# A helical minibinder against a sulfur carrier protein

The starting design is an 81-residue minibinder that rests its first and third helices against the molybdopterin synthase sulfur carrier subunit from Planctomycetota.

Target: MPSTLLFFARARDLAGTDRARLEGPPPATVGELRRVLLDRYPALAPIAPHLLIAVNQAYAQDPDSIPDGAEIAVFPPVSGG

Starting binder: MEEEEEEEEERIIIRELLHEALEEIKELLEEAEEDEELAEELEELERKVENALAGHEEVTMRDVIRYFKIYDELREAAEEQ

A model of the two together, with the target as the first chain:
Amino acid sequence: MPSTLLFFARARDLAGTDRARLEGPPPATVGELRRVLLDRYPALAPIAPHLLIAVNQAYAQDPDSIPDGAEIAVFPPVSGG
Amino acid sequence: MEEEEEEEEERIIIRELLHEALEEIKELLEEAEEDEELAEELEELERKVENALAGHEEVTMRDVIRYFKIYDELREAAEEQ
Repeated sequence: MPSTLLFFARARDLAGTDRARLEGPPPATVGELRRVLLDRYPALAPIAPHLLIAVNQAYAQDPDSIPDGAEIAVFPPVSGG
Repeated sequence: MEEEEEEEEERIIIRELLHEALEEIKELLEEAEEDEELAEELEELERKVENALAGHEEVTMRDVIRYFKIYDELREAAEEQ
């Protein structure tokens, strides 16, 4: 089942879209998702390691799994951190 | 407990994202000088984010996503005119 990507703020600018679909099964983890995002949206390269990822409206870390059909929110890195 | 540690980390991330949203809103307000309607909408969103940061209560990742969606819509409107 496809997952939905939502890109916000600078991540939206670099991705060139506010939303996209990931066809097929999602990456196994958020960490793998970062690689998939970079492959599909090369302009994210400067911030990809630092993107903040939420899965189904919950903050997620690199080892976390991604359910089928998840809503994946992608935020730019925070400046204070 | 891992659940308690994850909840604490999420709260930290939520607050950092709210600060980022606030910075983005303030920057866009500076660019929206001649668009009174846009400025009014941005100021309303600014107040919501400021109240969330100042509030004693839980702000969820759902709220963060909602605030960023509103911000991106307003930013898109600003970029068009």

The binder's Ile13, Leu17, Met61, Val64, Ile65 and Phe68 cover a largely hydrophobic target surface that includes Phe8, Leu52, Tyr59, Phe75 and Val78. All structures and outcomes here are computed, not measured. Each design mutates the current lead, initially this starting binder.

## Around the target's Tyr59

On helix 1, Glu9 lies against the target's Tyr59 and hydrogen-bonds to its Gln61; on helix 3, Glu76 has no lasting contact. Is Glu9→Arg with Glu76→Ser expected to raise affinity? No change is expected, so the lead stays. Arg9 touches both target residues without the hydrogen bond, while Ser76 gains one to the target's Arg12, perhaps an even trade.

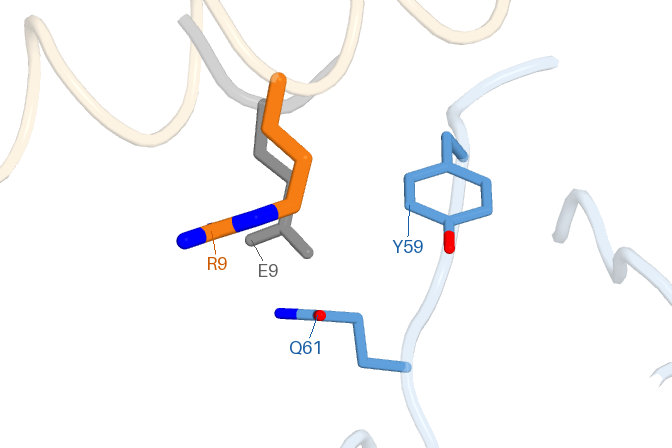
Glu9→Arg beside the target's Tyr59 and Gln61, with the old side chain gray, the new one orange and target residues blue. Dashes in these pictures mark polar contacts in a single prediction; a bond that most other predictions lack is treated as absent in the text.

Binder Glu16, also on helix 1, rests on the target's Val78. Does Glu9→Val with Glu16→Val outperform the lead? No, predicted performance is on par. The valines keep the contacts with Tyr59 and Val78, respectively, suggesting that neither glutamate is essential.

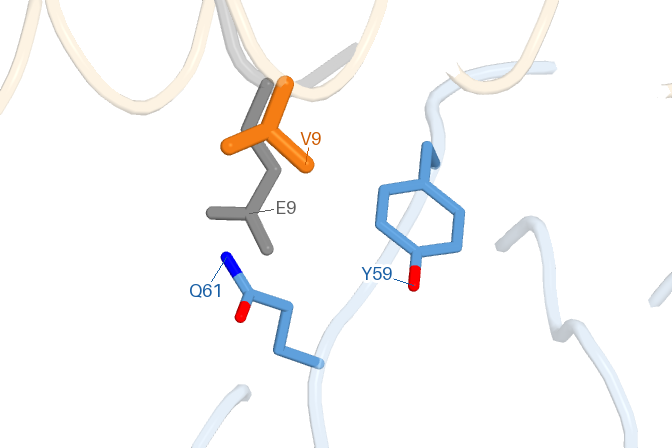
Glu9→Val beside the target's Tyr59 and Gln61.

Met61, on helix 3, spans the target's Ala54, Gln57, Ala58 and Tyr59. Does Met61→Ser improve the fit? No, predicted binding worsens sharply. Serine reaches only Tyr59, and binder Val64 loses the target's Phe75. The long, flexible methionine probably fills space that a small polar residue leaves empty.

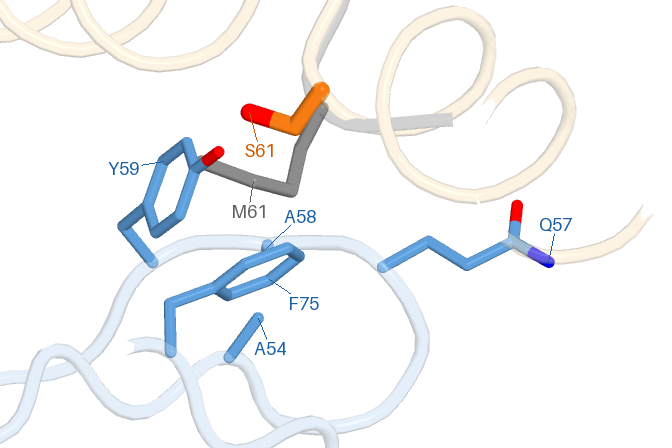
Met61→Ser with the target's Ala54, Gln57, Ala58, Tyr59 and Phe75.

## Around the target's Val78 and Phe75

What if Glu16, against the target's Val78, changes alone: is Glu16→Gly better, worse or a tie? Better, by prediction, and it becomes the current lead. Glycine only grazes the target's Val78 and Ser79. Removing the side chain may give that loop room, a benefit that could outweigh glycine's usual cost to a helix.

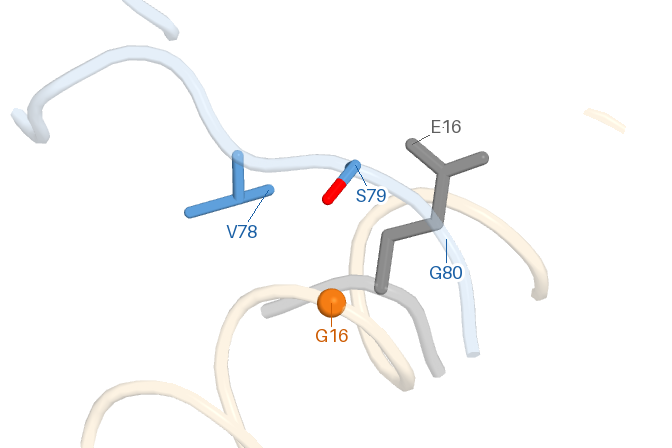
Glu16→Gly near the target's Val78, Ser79 and Gly80.

Ile65, on helix 3, touches the target's Gln57, Ala73 and Phe75. Does Ile65→Val strengthen the binder's hold? Predicted binding stays roughly where it was, and Ile65 remains. Valine loses Ala73 but keeps the other two, and new contacts elsewhere, including a salt bridge from binder Glu24 to the target's Arg12, may compensate.

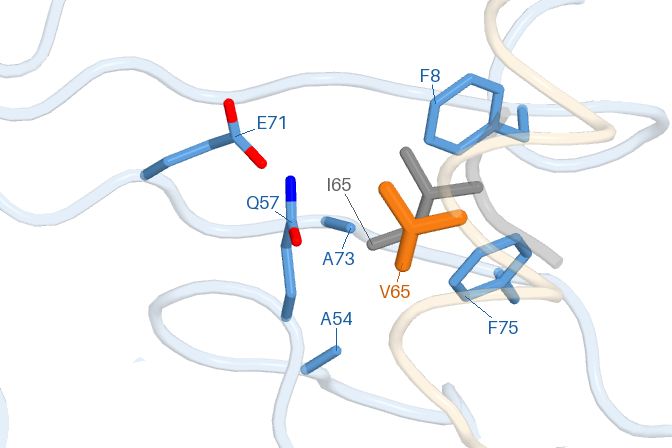
Ile65→Val with the target's Gln57, Ala73, Phe75 and their neighbors.

Gly16 hardly meets the target's Val78 and Ser79. Were the binder to carry Gly16→Trp, how would it fare? Likely far worse than the lead. Tryptophan presses against the target's Pro77, Val78 and Ser79, yet the added contact does not pay, plausibly because its bulk crowds the loop.

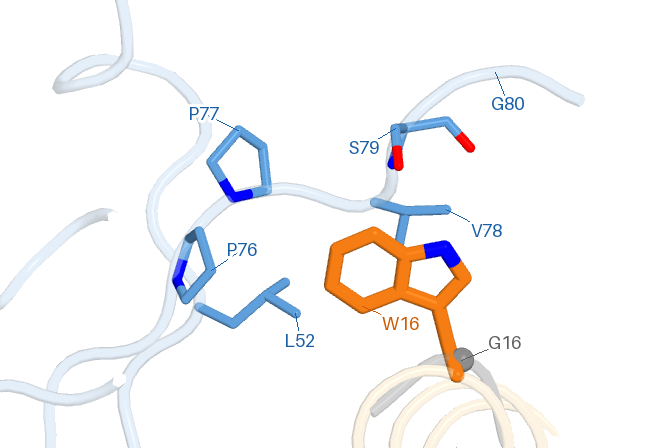
Gly16→Trp beside the target's Pro77, Val78 and Ser79.

On helix 3, Phe68 meets the target's Phe8 and Phe75, while Arg75 lies against the target's Arg12 and forms a salt bridge with its Asp13. Is Phe68→His with Arg75→Met expected to increase affinity? No, a decrease is expected. Histidine keeps both aromatic partners but is more polar; methionine loses the bridge and just brushes Arg12. Either could be responsible.

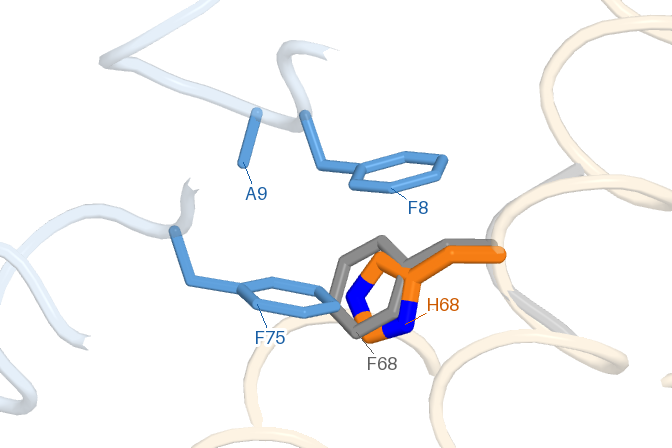
Phe68→His with the target's Phe8, Ala9 and Phe75.

Leu17, on helix 1, nestles among the target's Leu52, Phe75 and Val78. Does Leu17→Val outperform the lead? No, it is predicted to underperform by a wide margin. Valine scarcely reaches any of the three, suggesting that hydrophobicity is not enough without leucine's length.

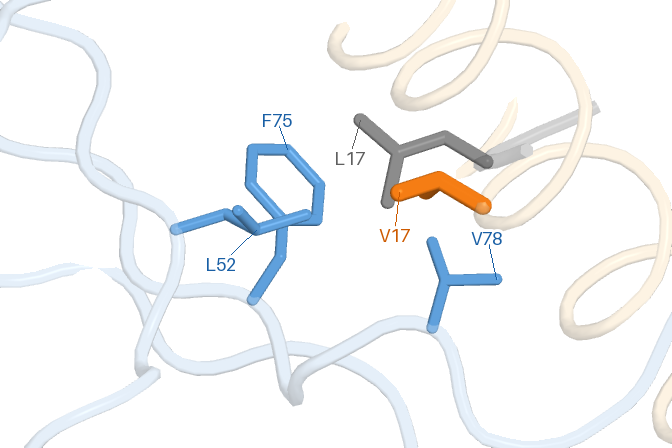
Leu17→Val among the target's Leu52, Phe75 and Val78.

## Helix 1 and its neighbors

Binder Arg15 skims the target's Gly81, and Glu24 rests on the target's Ala9. Does Arg15→Pro with Glu24→Ala improve complementarity? No, predicted binding worsens greatly, and the binder cannot be placed reliably. Proline may disrupt helix 1, since it cannot donate a backbone hydrogen bond, but the two mutations are not separated.

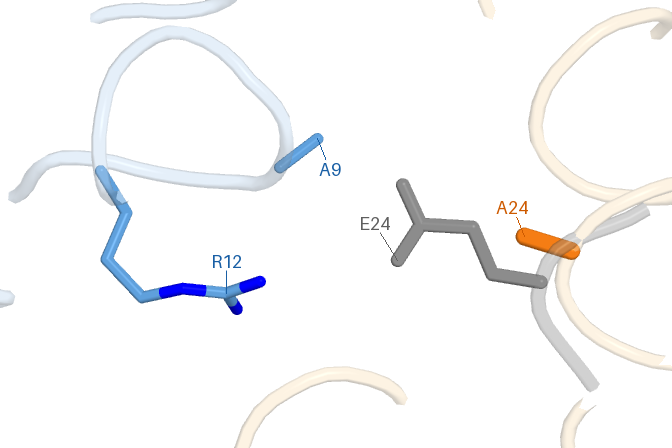
Glu24→Ala, overlaid on the lead's pose, near the target's Ala9 and Arg12.

Gly16 sits lightly by the target's Val78 and Ser79, and Leu17 touches its Leu52, Phe75 and Val78. Is Gly16→Lys with Leu17→Ile better, worse or a tie? Worse, by prediction. Lysine rests on Val78, and isoleucine loses Phe75. Renewed bulk at 16 and altered branching at 17 could both contribute.

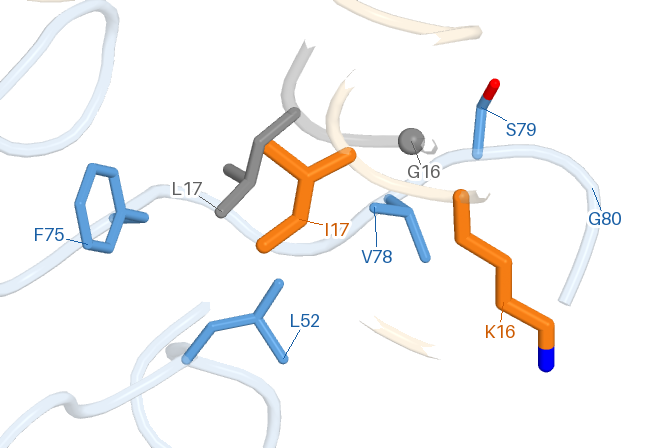
Gly16→Lys and Leu17→Ile with the target's Leu52, Phe75, Val78 and Ser79.

Arg15 is only just within reach of the target's Gly81, whereas Phe68 lies against its Phe8 and Phe75. Does Arg15→Thr with Phe68→Leu tighten the hold? No, modelled binding gets weaker. Threonine has no persistent contact, leucine keeps both partners, and binder Leu17 loses the target's Leu52. An aromatic ring may suit position 68 best, though threonine could share the blame.

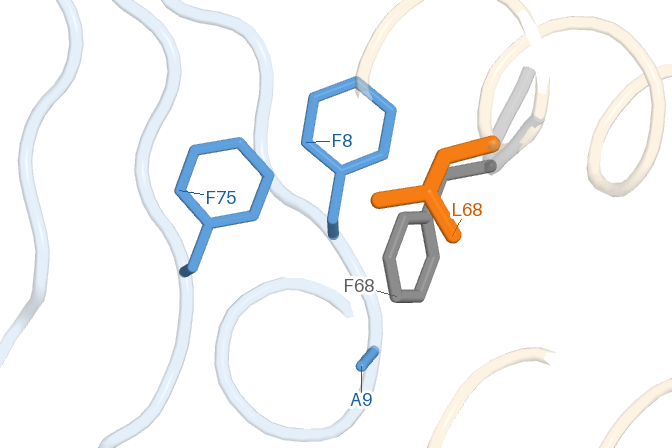
Phe68→Leu with the target's Phe8, Ala9 and Phe75.

## The hydrophobic face and its rim

Lys26, on helix 1, makes no regular target contact, and Glu76 sits near the target's like-charged Asp18. How would a binder carrying Lys26→Tyr and Glu76→Arg fare? Likely better, and both mutations enter the current lead. Arg76 forms a salt bridge with Asp18, and binder Glu24 gains one with the target's Arg12. Tyr26 stays clear of the target, so turning repulsion into attraction is the likelier cause, though it is not tested alone.

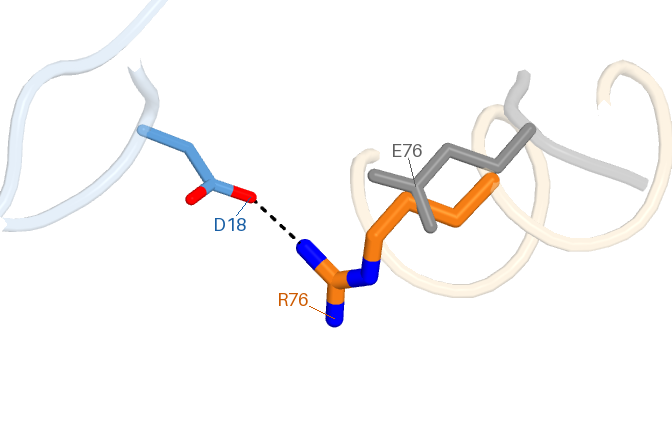
Glu76→Arg beside the target's Asp18.

In this lead, Leu17 still meets the target's Leu52, Phe75 and Val78. Is Leu17→Val expected to increase affinity here? No, a large decrease is again expected. Valine retains Phe75 and Val78 but loses Leu52, reinforcing the inference that it is too short.

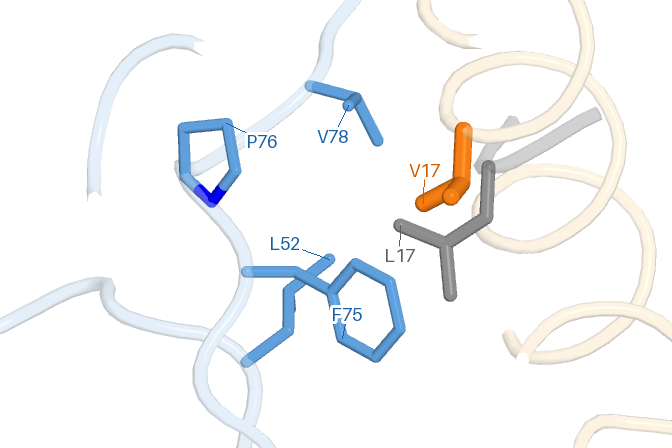
Leu17→Val with the target's Leu52, Phe75, Pro76 and Val78.

Binder Glu20 and Glu24 both touch the target's Ala9, and Glu24 bridges to its Arg12. Does Glu20→Asp with Glu24→Asp beat the lead? No, it is predicted to underperform. Asp20 hydrogen-bonds to the target's Ser79, but Asp24 loses the bridge and nearly leaves Ala9. The charges are unchanged, so reach may matter, as may aspartate's poorer fit to helices.

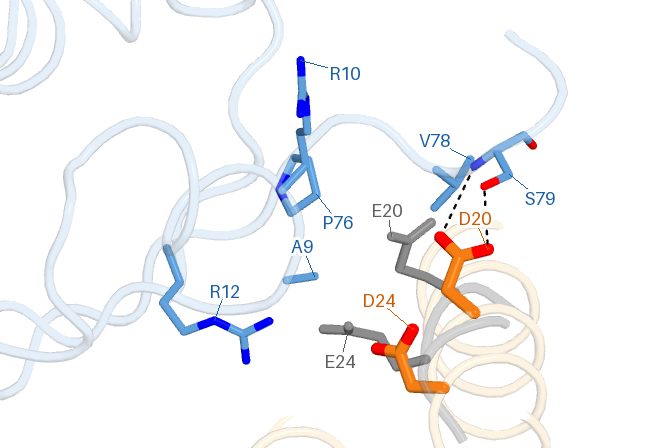
Glu20→Asp and Glu24→Asp near the target's Ala9, Arg12 and Ser79.

On helix 3, Val64 touches the target's Phe75, while Lys69 lies along its Phe8 and pairs with its Glu71. Does Val64→Ser with Lys69→Met improve the fit? No, predicted binding worsens substantially. Serine loses Phe75, and methionine keeps Phe8 without the salt bridge. Both losses probably count, in unknown shares.

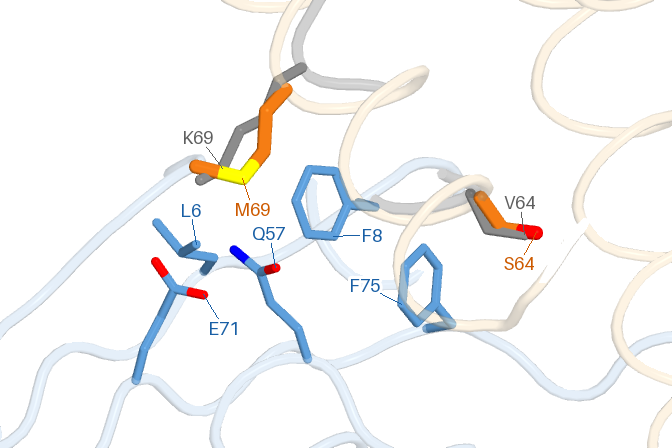
Val64→Ser and Lys69→Met with the target's Phe8, Glu71 and Phe75.

## Surface and edge positions

Glu46, on helix 2, lies away from the target. Is Glu46→Lys better, worse or a tie? A predicted tie, leaving the lead unchanged. Lysine makes no contact either, so the charge reversal is probably too remote to matter.

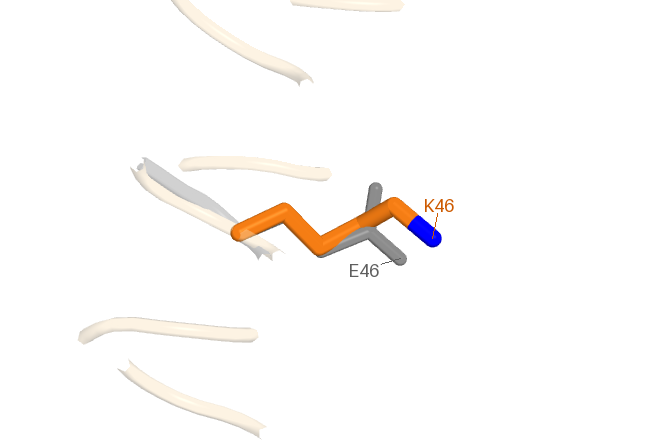
Glu46→Lys, with no target residue close enough to draw.

Glu20 rests on the target's Ala9. Does Glu20→Val strengthen the hold? Modelled binding stays about level, and Glu20 remains. Valine only brushes the target's Ala9 and Val78, which suggests that Glu20 contributes little.

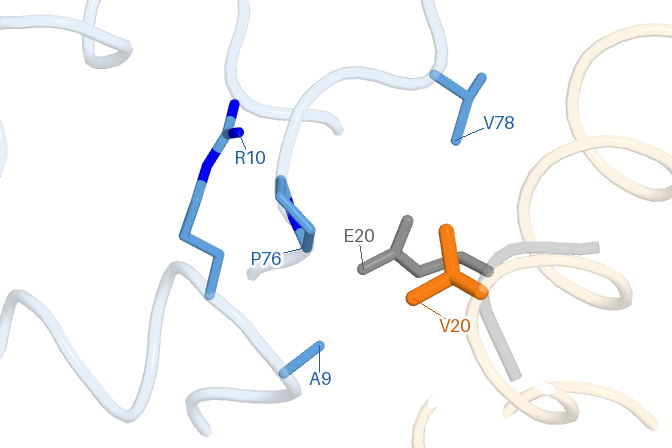
Glu20→Val near the target's Ala9, Arg10, Pro76 and Val78.

Asp72, on helix 3, forms a salt bridge with the target's Arg12 but also lies near its acidic Asp18. How would Asp72→Asn fare? Likely better, and it becomes the current lead. Asparagine hydrogen-bonds to the target's Arg12 and Phe7 backbone and touches its Phe8 and Asp18. The neutral amide can both donate and accept hydrogen bonds, and it presumably relieves the repulsion.

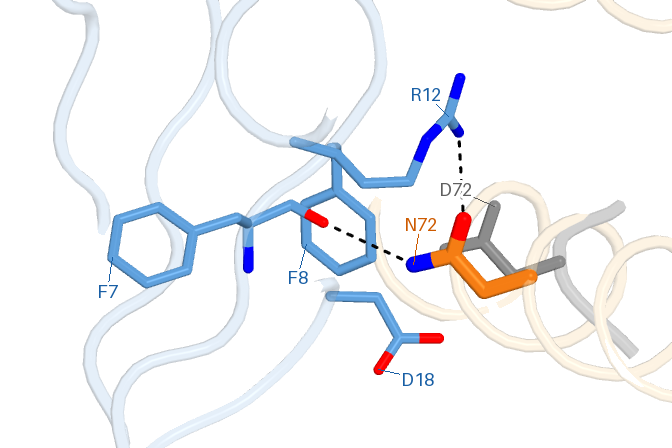
Asp72→Asn with the target's Phe7, Phe8, Arg12 and Asp18.

The binder's Ile12, on helix 1, grazes the target's terminal Gly80 and Gly81. Is Ile12→Arg expected to raise affinity? No change is expected, and Ile12 stays. Arginine finds no stable partner, and the faint contact it replaces was probably worth little.

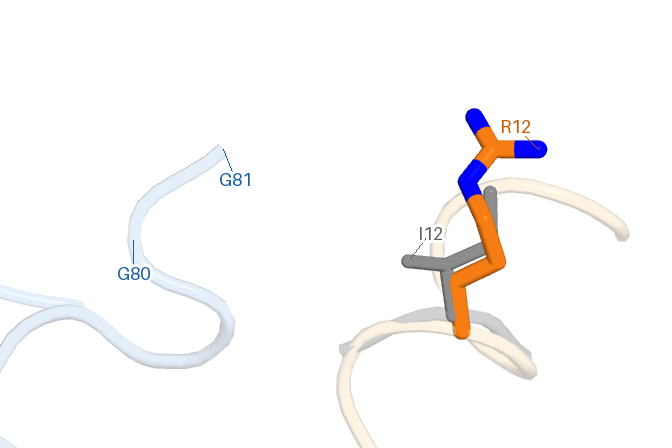
Ile12→Arg near the target's Gly80 and Gly81.

## What this target wants

The best design carries Glu16→Gly, Lys26→Tyr, Asp72→Asn and Glu76→Arg. It is predicted to bind far better than the start, with a confidently modelled interface.

Final binder: MEEEEEEEEERIIIRGLLHEALEEIYELLEEAEEDEELAEELEELERKVENALAGHEEVTMRDVIRYFKIYNELRRAAEEQ

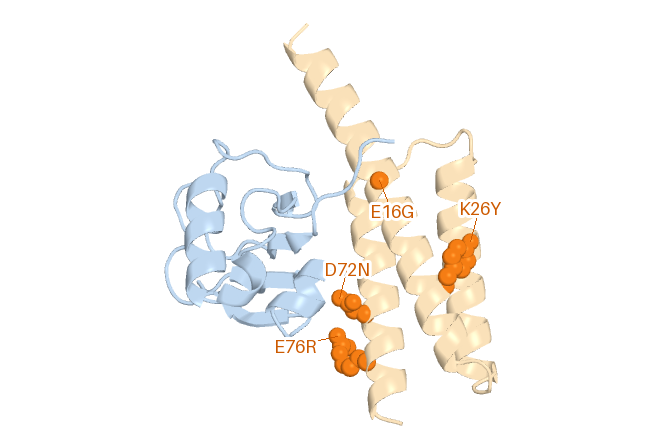
The final complex, with the target pale blue, the binder pale orange and side chains that differ from the start as orange spheres.

The predictions favor a well-filled hydrophobic center. The binder's Leu17 needs the length to reach the target's Leu52, Phe75 and Val78, and Met61 needs the length to span the target's Ala54 and Gln57 to Tyr59. Paired mutations suggest, less firmly, keeping nonpolar Val64 and aromatic Phe68, while binder position 65 accepts isoleucine or valine. At binder position 16, beside the target's Val78 loop, glycine fares best.

Around that center, the predictions favor matched polar partners: a neutral amide at binder position 72 and, with less certainty, Arg76 facing the target's Asp18, Glu24 reaching its Arg12, and Lys69 pairing with its Glu71. Binder positions 9, 12, 20 and 46 appear more forgiving. The changes to avoid are shortening Leu17 or Met61, adding bulk at 16, placing acidic side chains near the target's Asp18 and, probably, putting proline within helix 1.